A single tyrosine stands out at the site we are looking at, the only aromatic side chain there. It sits on a strand, in a surface that also takes in helical leucines and the loop at the start of the chain. Our target is a STAS domain-containing protein from Bdellovibrio, possibly just one domain of it. We make and test nothing here, and every structure and outcome is computed.

Here is the target: MEKIKKPISRSSTLEDQKSFQYSFNQKNKMLVVSFSGEINTPVLPALEACRQELLAKREVSCVVLYFQDVETISADAIPWLAQVQREIRLKPAEIRLCSLRENLRERLVRMGVIRGLEVADDLKSALLSFSRAS

And here is the starting minibinder: GEEEEEEKERILERFSILGFVLLIEYYQAKRNGKMSEEDARKIKEEFKRLIDLAKFLKRHKLSRERFESIVAIFERMLEEAEKELEEAEEAEQ

In silico complex, binder last:
Amino acid sequence: MEKIKKPISRSSTLEDQKSFQYSFNQKNKMLVVSFSGEINTPVLPALEACRQELLAKREVSCVVLYFQDVETISADAIPWLAQVQREIRLKPAEIRLCSLRENLRERLVRMGVIRGLEVADDLKSALLSFSRAS
Amino acid sequence: GEEEEEEKERILERFSILGFVLLIEYYQAKRNGKMSEEDARKIKEEFKRLIDLAKFLKRHKLSRERFESIVAIFERMLEEAEKELEEAEEAEQ
């Protein structure tokens, strides 16, 4: 039986007046973490909360980080992005990142922050790329 | 035979993933204010019907012809749901 859980949306205290949000959607062992707004210095505490919630999820073998509504990722958030990817792989889980703006994707791959083979164009491609998801 | 049942299972899993994608896109649009409450309710009811049809296909042993007929209906419902989501987002800017 498929398990589709209603998303949980979180925002920082500053974000109650601004646009940054994150949420989780899980179906069976696939987890999608959706981000919106600007990923910058003021939202670092919310990113830490997101990381802790993500790592607490049980029975997850595939994680997609979904960036459709993210316009920027500041340099101050790069260490967070690098760390959360390592921790996901240590759960263990496969990871995909998707819907990154092209210039952002290219820079992050060039910097070695994300792995090009784990990047997909959109959410559909990311989820279908997990062979055991079928 | 066994190959036929494995093929049906792959088709059902692909549809399950496509439904999940649409559901996530729906929640994202709603959360970002890109959808009216009325459009959200209408589209949510369509998702419920898609989920029910997928459960029906998984629980019943159907002839190949019957299964393919219902799969075609499912595909049309998915396309309509995607179109309605795009239209709802455009209406809200």

The binder has 93 residues and meets the target through its first helix. Its I17, L18, F20, V21 and I24 form a hydrophobic face against the target's V32, Y66 and the helix running through L123 to L128, while positions 28, 31 and 32 make hydrogen bonds. Every edit is to the binder, and each design is compared with the current lead, initially this starting sequence.

## Design 1: R31S and N32Q

With R31S and N32Q, predicted affinity improves. In the first helix, R31 hydrogen-bonds to the target's S9 and S23, whereas the small serine only grazes target Q21. The longer Q32 trades a hydrogen bond with target D69 for one with S36. The arginine seems dispensable, though we cannot say which edit helps. Both carry forward into the current lead.

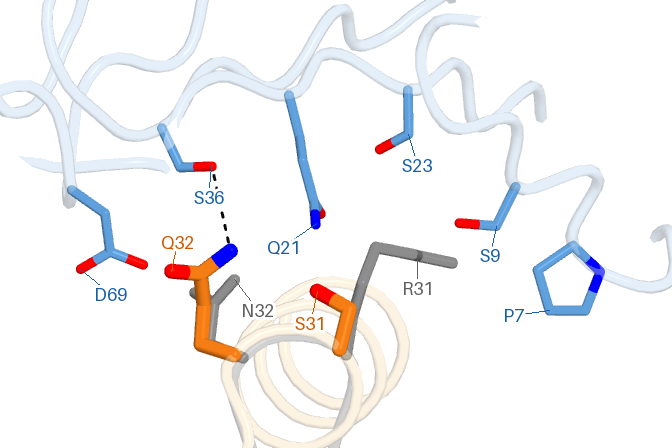
R31S and N32Q near target S9, Q21, S23, S36 and D69, with old side chains gray, new ones orange and target residues blue. Here and below, any dashes link polar atoms that lie close in one sampled model; the discussion ignores those that don't recur across predictions.

## Design 2: F20L and Q28N

Introduced together, F20L and Q28N severely impair predicted binding. The F20 ring lies across the target's N25, Q26, K27, V32 and L127, and leucine holds on to K27 alone, probably because it cannot cover so broad a patch. Shortening Q28 also removes hydrogen bonds to target D69 and the F35 backbone. Either loss could matter, and we drop the pair.

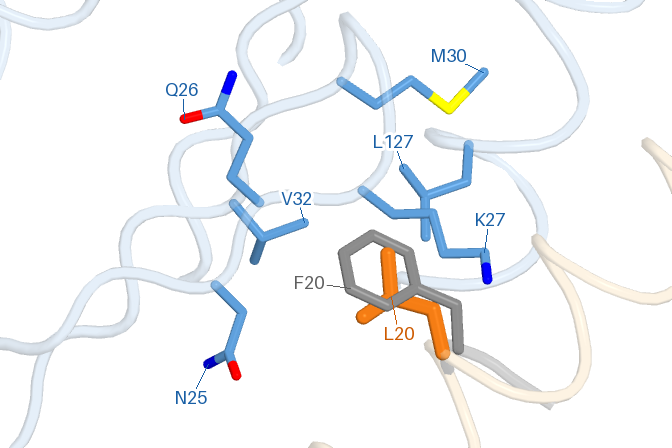
F20L beside target N25, Q26, K27, V32 and L127.

## Design 3: Y27H and Q32D

When it comes to Y27H and Q32D, modelled binding gets worse. The binder's Y27 rests on target P7, a favorable pairing of aromatic ring and proline that histidine fails to keep. D32 gives up the hydrogen bond to target S36 and brings a negative charge close to D69, where repulsion is likely. The current lead stands.

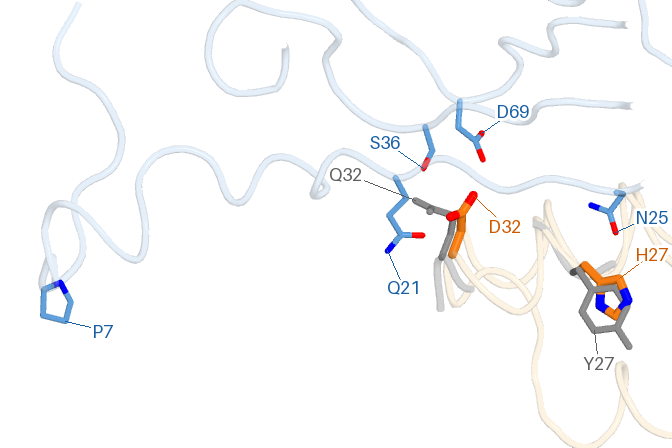
Q32D and Y27H among target P7, N25, S36 and D69.

## Design 4: I24S and Y27S

With I24S and Y27S, affinity will probably fall sharply. I24 nestles among the target's N25, V32, Y66 and L123, which serine can only brush, and S27 loses target P7. Small polar side chains presumably leave this largely nonpolar surface uncovered. Neither edit stays.

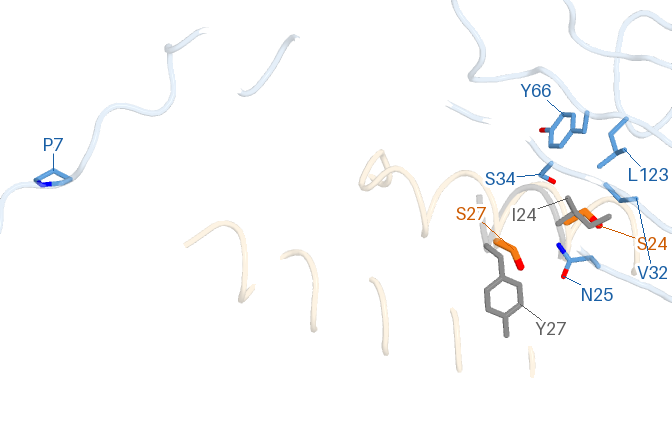
I24S and Y27S facing target P7, N25, V32, Y66 and L123.

## Design 5: E13D and K58L

As a result of E13D and K58L, some predicted affinity is lost. Neither E13 in the first helix nor K58 in the second has a steady target contact, and afterward D13 merely skims target R132. The contacts offer no explanation, although aspartate is generally a poorer helix former than glutamate. We keep the current lead.

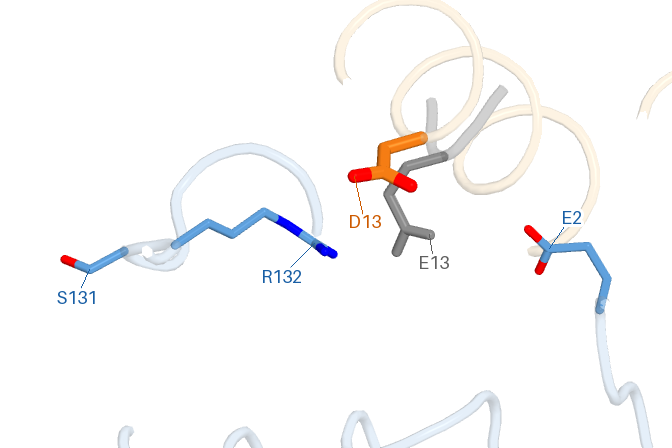
E13D with target E2, S131 and R132.

## Design 6: L23Q and Q28N

For L23Q and Q28N, the computed affinity is improved. L23 has no steady partner in the current lead, and glutamine just reaches target N25. N28 leaves target F35 and D69 to hydrogen-bond with S23 and S34, so a short amide seems to suit these strand serines. Because Q28N also appears in design 2, suspicion there shifts toward F20L. This pair joins the current lead.

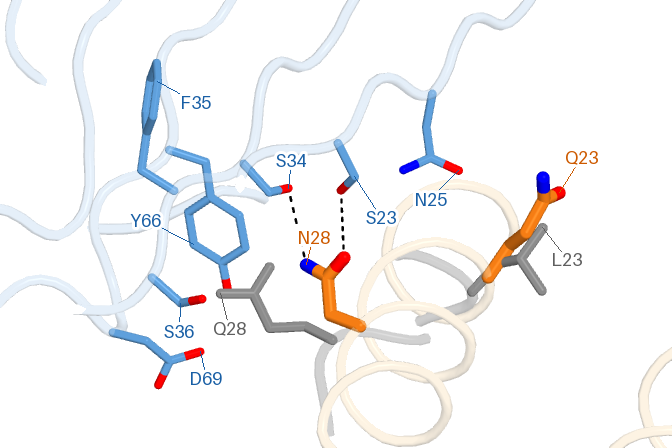
Q28N and L23Q near target S23, N25, S34, F35 and D69.

## Design 7: I24V and K44E

In this binder, I24V and K44E have essentially no effect on predicted binding. Valine keeps the isoleucine's partners, target N25, V32, Y66 and L123, suggesting that a slightly smaller branched hydrophobe is enough here. Position 44, in the second helix, makes no steady contact with either charge. The current lead is unchanged.

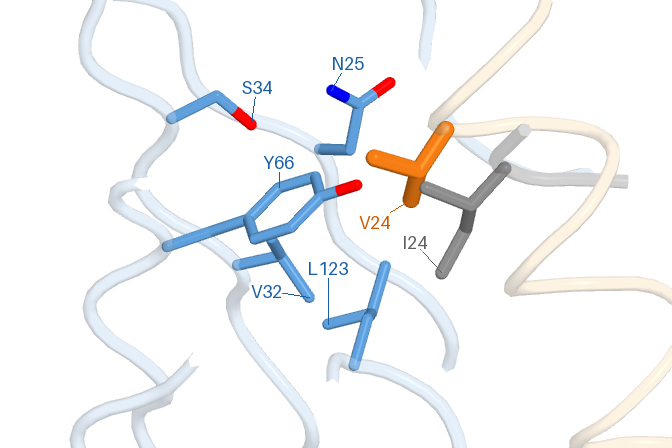
I24V against target N25, V32, Y66 and L123.

## Design 8: E89K and E92A

Now take E89K and E92A, and modelled binding gets better. Both sit in the third helix, where neither glutamate has a steady target contact. K89 only grazes target Q68, and A92 stays clear. Elsewhere, binder E13 gains a salt bridge to target K27, S16 a hydrogen bond to target E2, and Q23 a contact with target M1. The effect may be indirect, perhaps through the binder's reduced negative charge. Both edits enter the current lead.

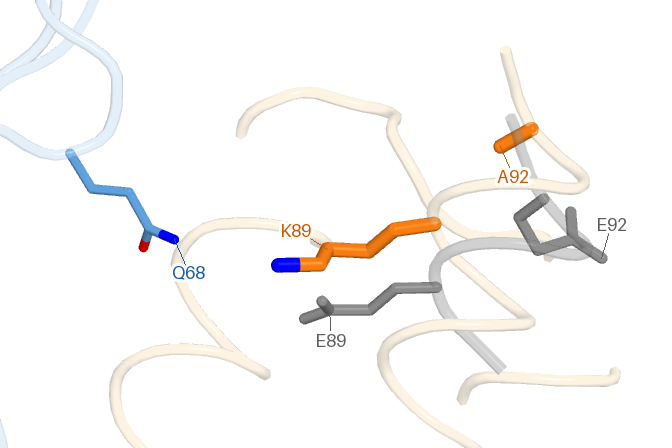
E89K and E92A with target Q68.

## Design 9: I17V and Y27H

Given I17V and Y27H, affinity will probably decrease. V17 still meets the target's L127 and L128, as isoleucine does. The clearer change is at binder position 27, where tyrosine lies along target I4, K6 and P7, and histidine instead hydrogen-bonds to N25. As in design 3, the smaller ring leaves the loop, plausibly at a cost. We discard both edits.

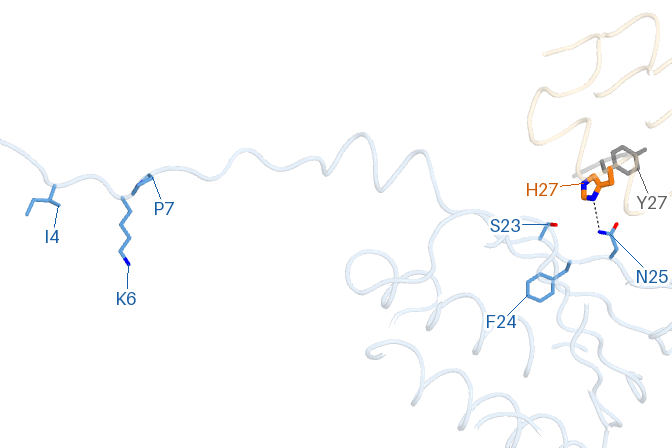
Y27H near target I4, K6, P7 and N25.

## Design 10: E13D and I17V

E13D and I17V together give up some predicted affinity. V17 again keeps target L127 and L128, but the shorter D13 loses the salt bridge to target K27, and binder S16 and Q23 lose their hydrogen bonds to target E2. Reach may matter, though it cannot explain design 5, where there is no bridge to break. The current lead holds.

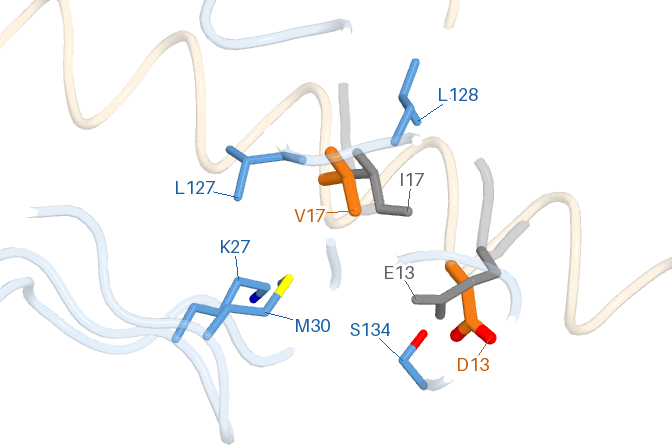
I17V and E13D with target K27, L127, L128 and S134.

## Design 11: N28D and F47Y

For N28D and F47Y, expected affinity is compromised. D28 keeps the hydrogen bond to target S34 and adds S23, so it shows no obvious local defect. In the second helix, F47 presses against target M1, while tyrosine only skims I4. Its hydroxyl may be unwelcome beside the methionine, and binder E13 and S16 also lose their hold on target K27. Neither edit is kept.

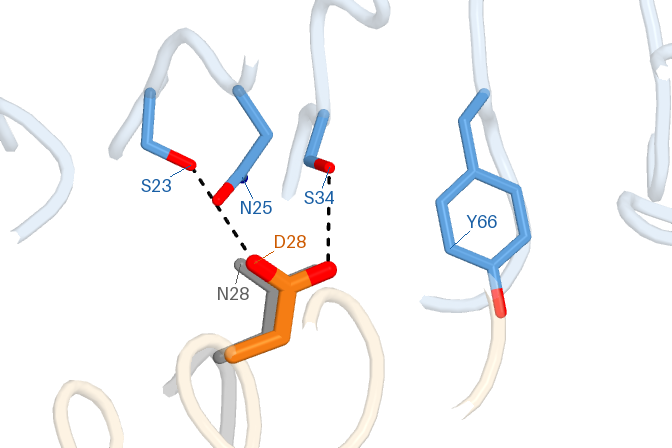
N28D beside target S23, N25, S34 and Y66.

## Design 12: E13D and E25F

Introducing E13D and E25F greatly impairs predicted binding. D13 again lacks the salt bridge to target K27. Binder E25 lies at the rim, just brushing target Y66 and Q68, and phenylalanine does no more than brush Y66 and L123. The ring apparently finds no pocket to repay the extra hydrophobic surface, and binder Q23 loses target M1 and E2. We stay with the current lead.

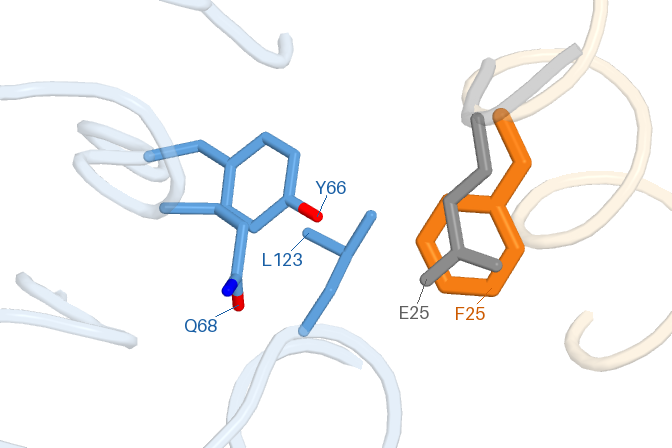
E25F near target Y66, Q68 and L123.

## Design 13: S16E and I17V

As for S16E and I17V, modelled binding gets much worse. Binder S16 hydrogen-bonds to target E2 and K27. Glutamate loses both bonds and may be too long or too acidic for a spot near E2. V17 keeps its leucine partners, but it is never tried alone, so it may share the blame. The pair is set aside.

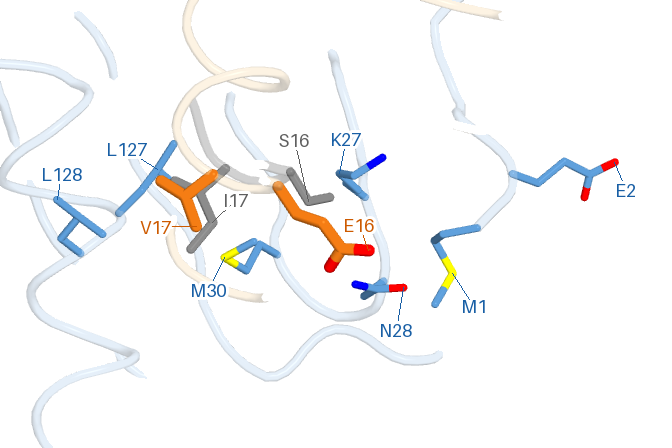
I17V and S16E among target M1, E2, K27, L127 and L128.

## Design 14: E25D and L50V

In the case of E25D and L50V, affinity is likely to drop. D25 gains a hydrogen bond to target Y66, which glutamate only grazes. But L50, in the second helix, contacts target M1, and the shorter valine does not. The whole binder also shifts on the target, which makes the cause hard to place. The current lead remains.

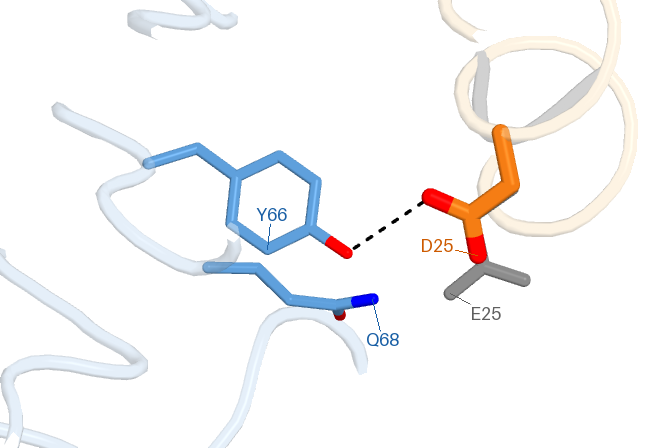
E25D beside target Y66 and Q68.

## Design 15: L50P and F74W

As a result of L50P and F74W, much predicted affinity is lost. L50 and the third helix's F74 both pack against target M1, and neither replacement does. Proline probably disrupts the second helix, while tryptophan may be too bulky for its place. Neither goes forward.

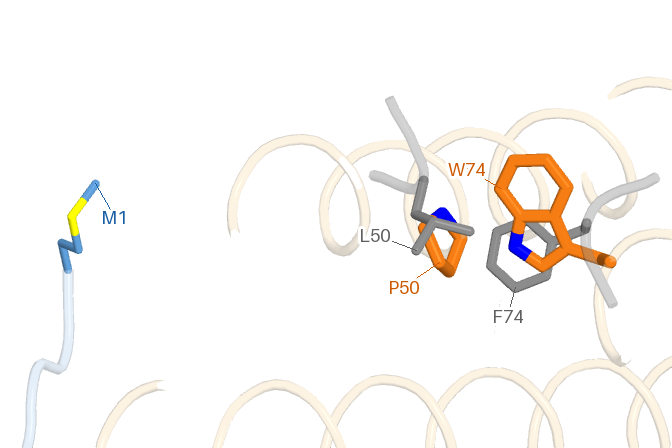
L50P and F74W with target M1.

## Design 16: I17W and K34R

With I17W and K34R, computed affinity is compromised. In the loop after the first helix, R34 preserves the lysine's salt bridge to target D69. W17 leaves target L128 and spreads over the target's K27, N28, M30 and L127, while binder F20 loses L127. The large ring may be crowding its neighbor. We retain the current lead.

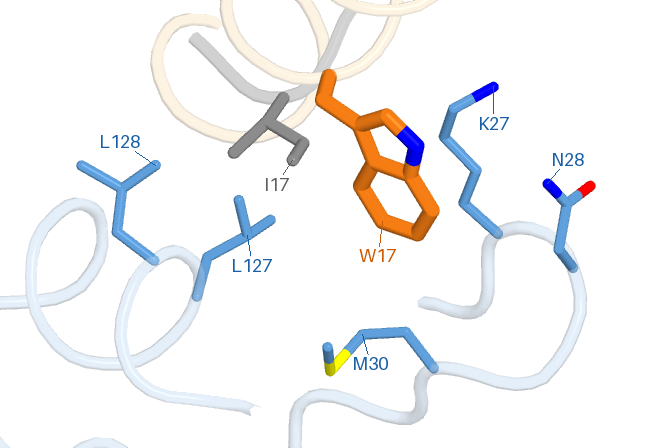
I17W against target K27, N28, M30, L127 and L128.

## Design 17: R14I and L50M

Introduced into this binder, R14I and L50M strongly impair predicted binding. R14, in the first helix, only brushes target L128, and isoleucine has no steady contact. M50 loses target M1, as valine and proline do, so leucine's shape may matter more than hydrophobicity alone. Binder E13, S16 and Q23 also lose polar contacts with target K27 and E2. Both edits are dropped.

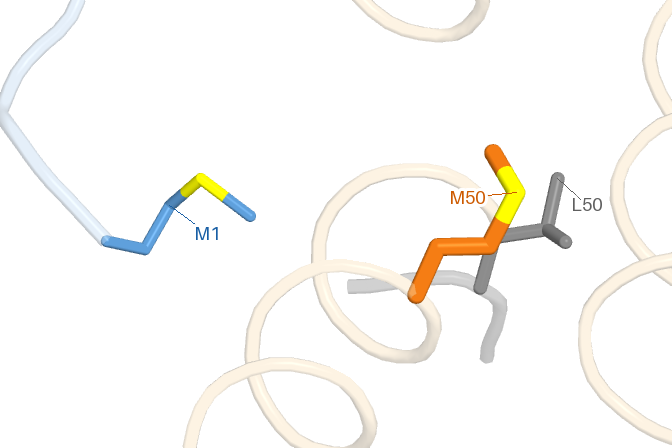
L50M with target M1.

## What this target wants

Design 8 is the best overall, carrying L23Q, Q28N, R31S, N32Q, E89K and E92A. It is predicted to bind far better than the start, and its interface is modelled with confidence.

Here is its sequence: GEEEEEEKERILERFSILGFVLQIEYYNAKSQGKMSEEDARKIKEEFKRLIDLAKFLKRHKLSRERFESIVAIFERMLEEAEKELEEAKEAAQ

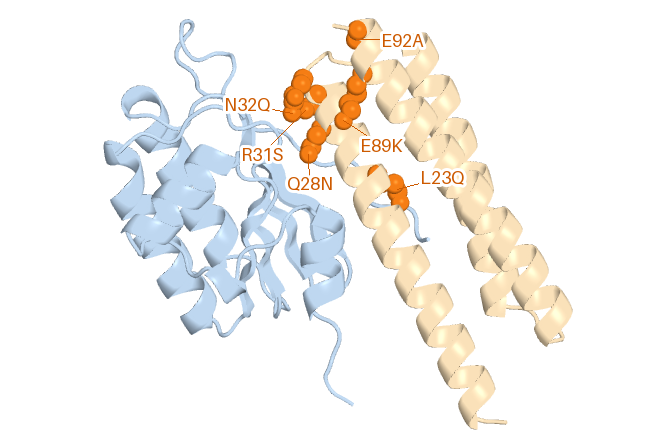
The whole final complex, with the target pale blue, the binder pale orange and side chains that differ from the start as orange spheres.

The predictions favor a first helix with a well-fitted hydrophobic face. That means isoleucine at 17 against target L127 and L128, L18 and V21 against target K124, a broad phenylalanine at 20, and isoleucine or valine at 24 beside target V32 and Y66. Tyrosine at 27 covers the target's opening loop, while the binder's F47, L50, I51, A54 and F74 gather around target M1.

Around this core they favor polar side chains of the right reach: E13 and S16 for target K27, Q23 for the backbone of target E2 and I4, N28 for target S34, and S31 for target S9 and Q21. Target D69 is met by a neutral amide at 32 and a positive charge at 34. Less acidity at the end of the third helix also appears helpful.

Since edits always come in pairs, each individual preference is an inference. Still, the predictions argue against shrinking F20 or Y27, putting serine at 24, placing acids at 16 or 32, shortening E13, adding large rings at 17 or 25, and disturbing the side chains around target M1.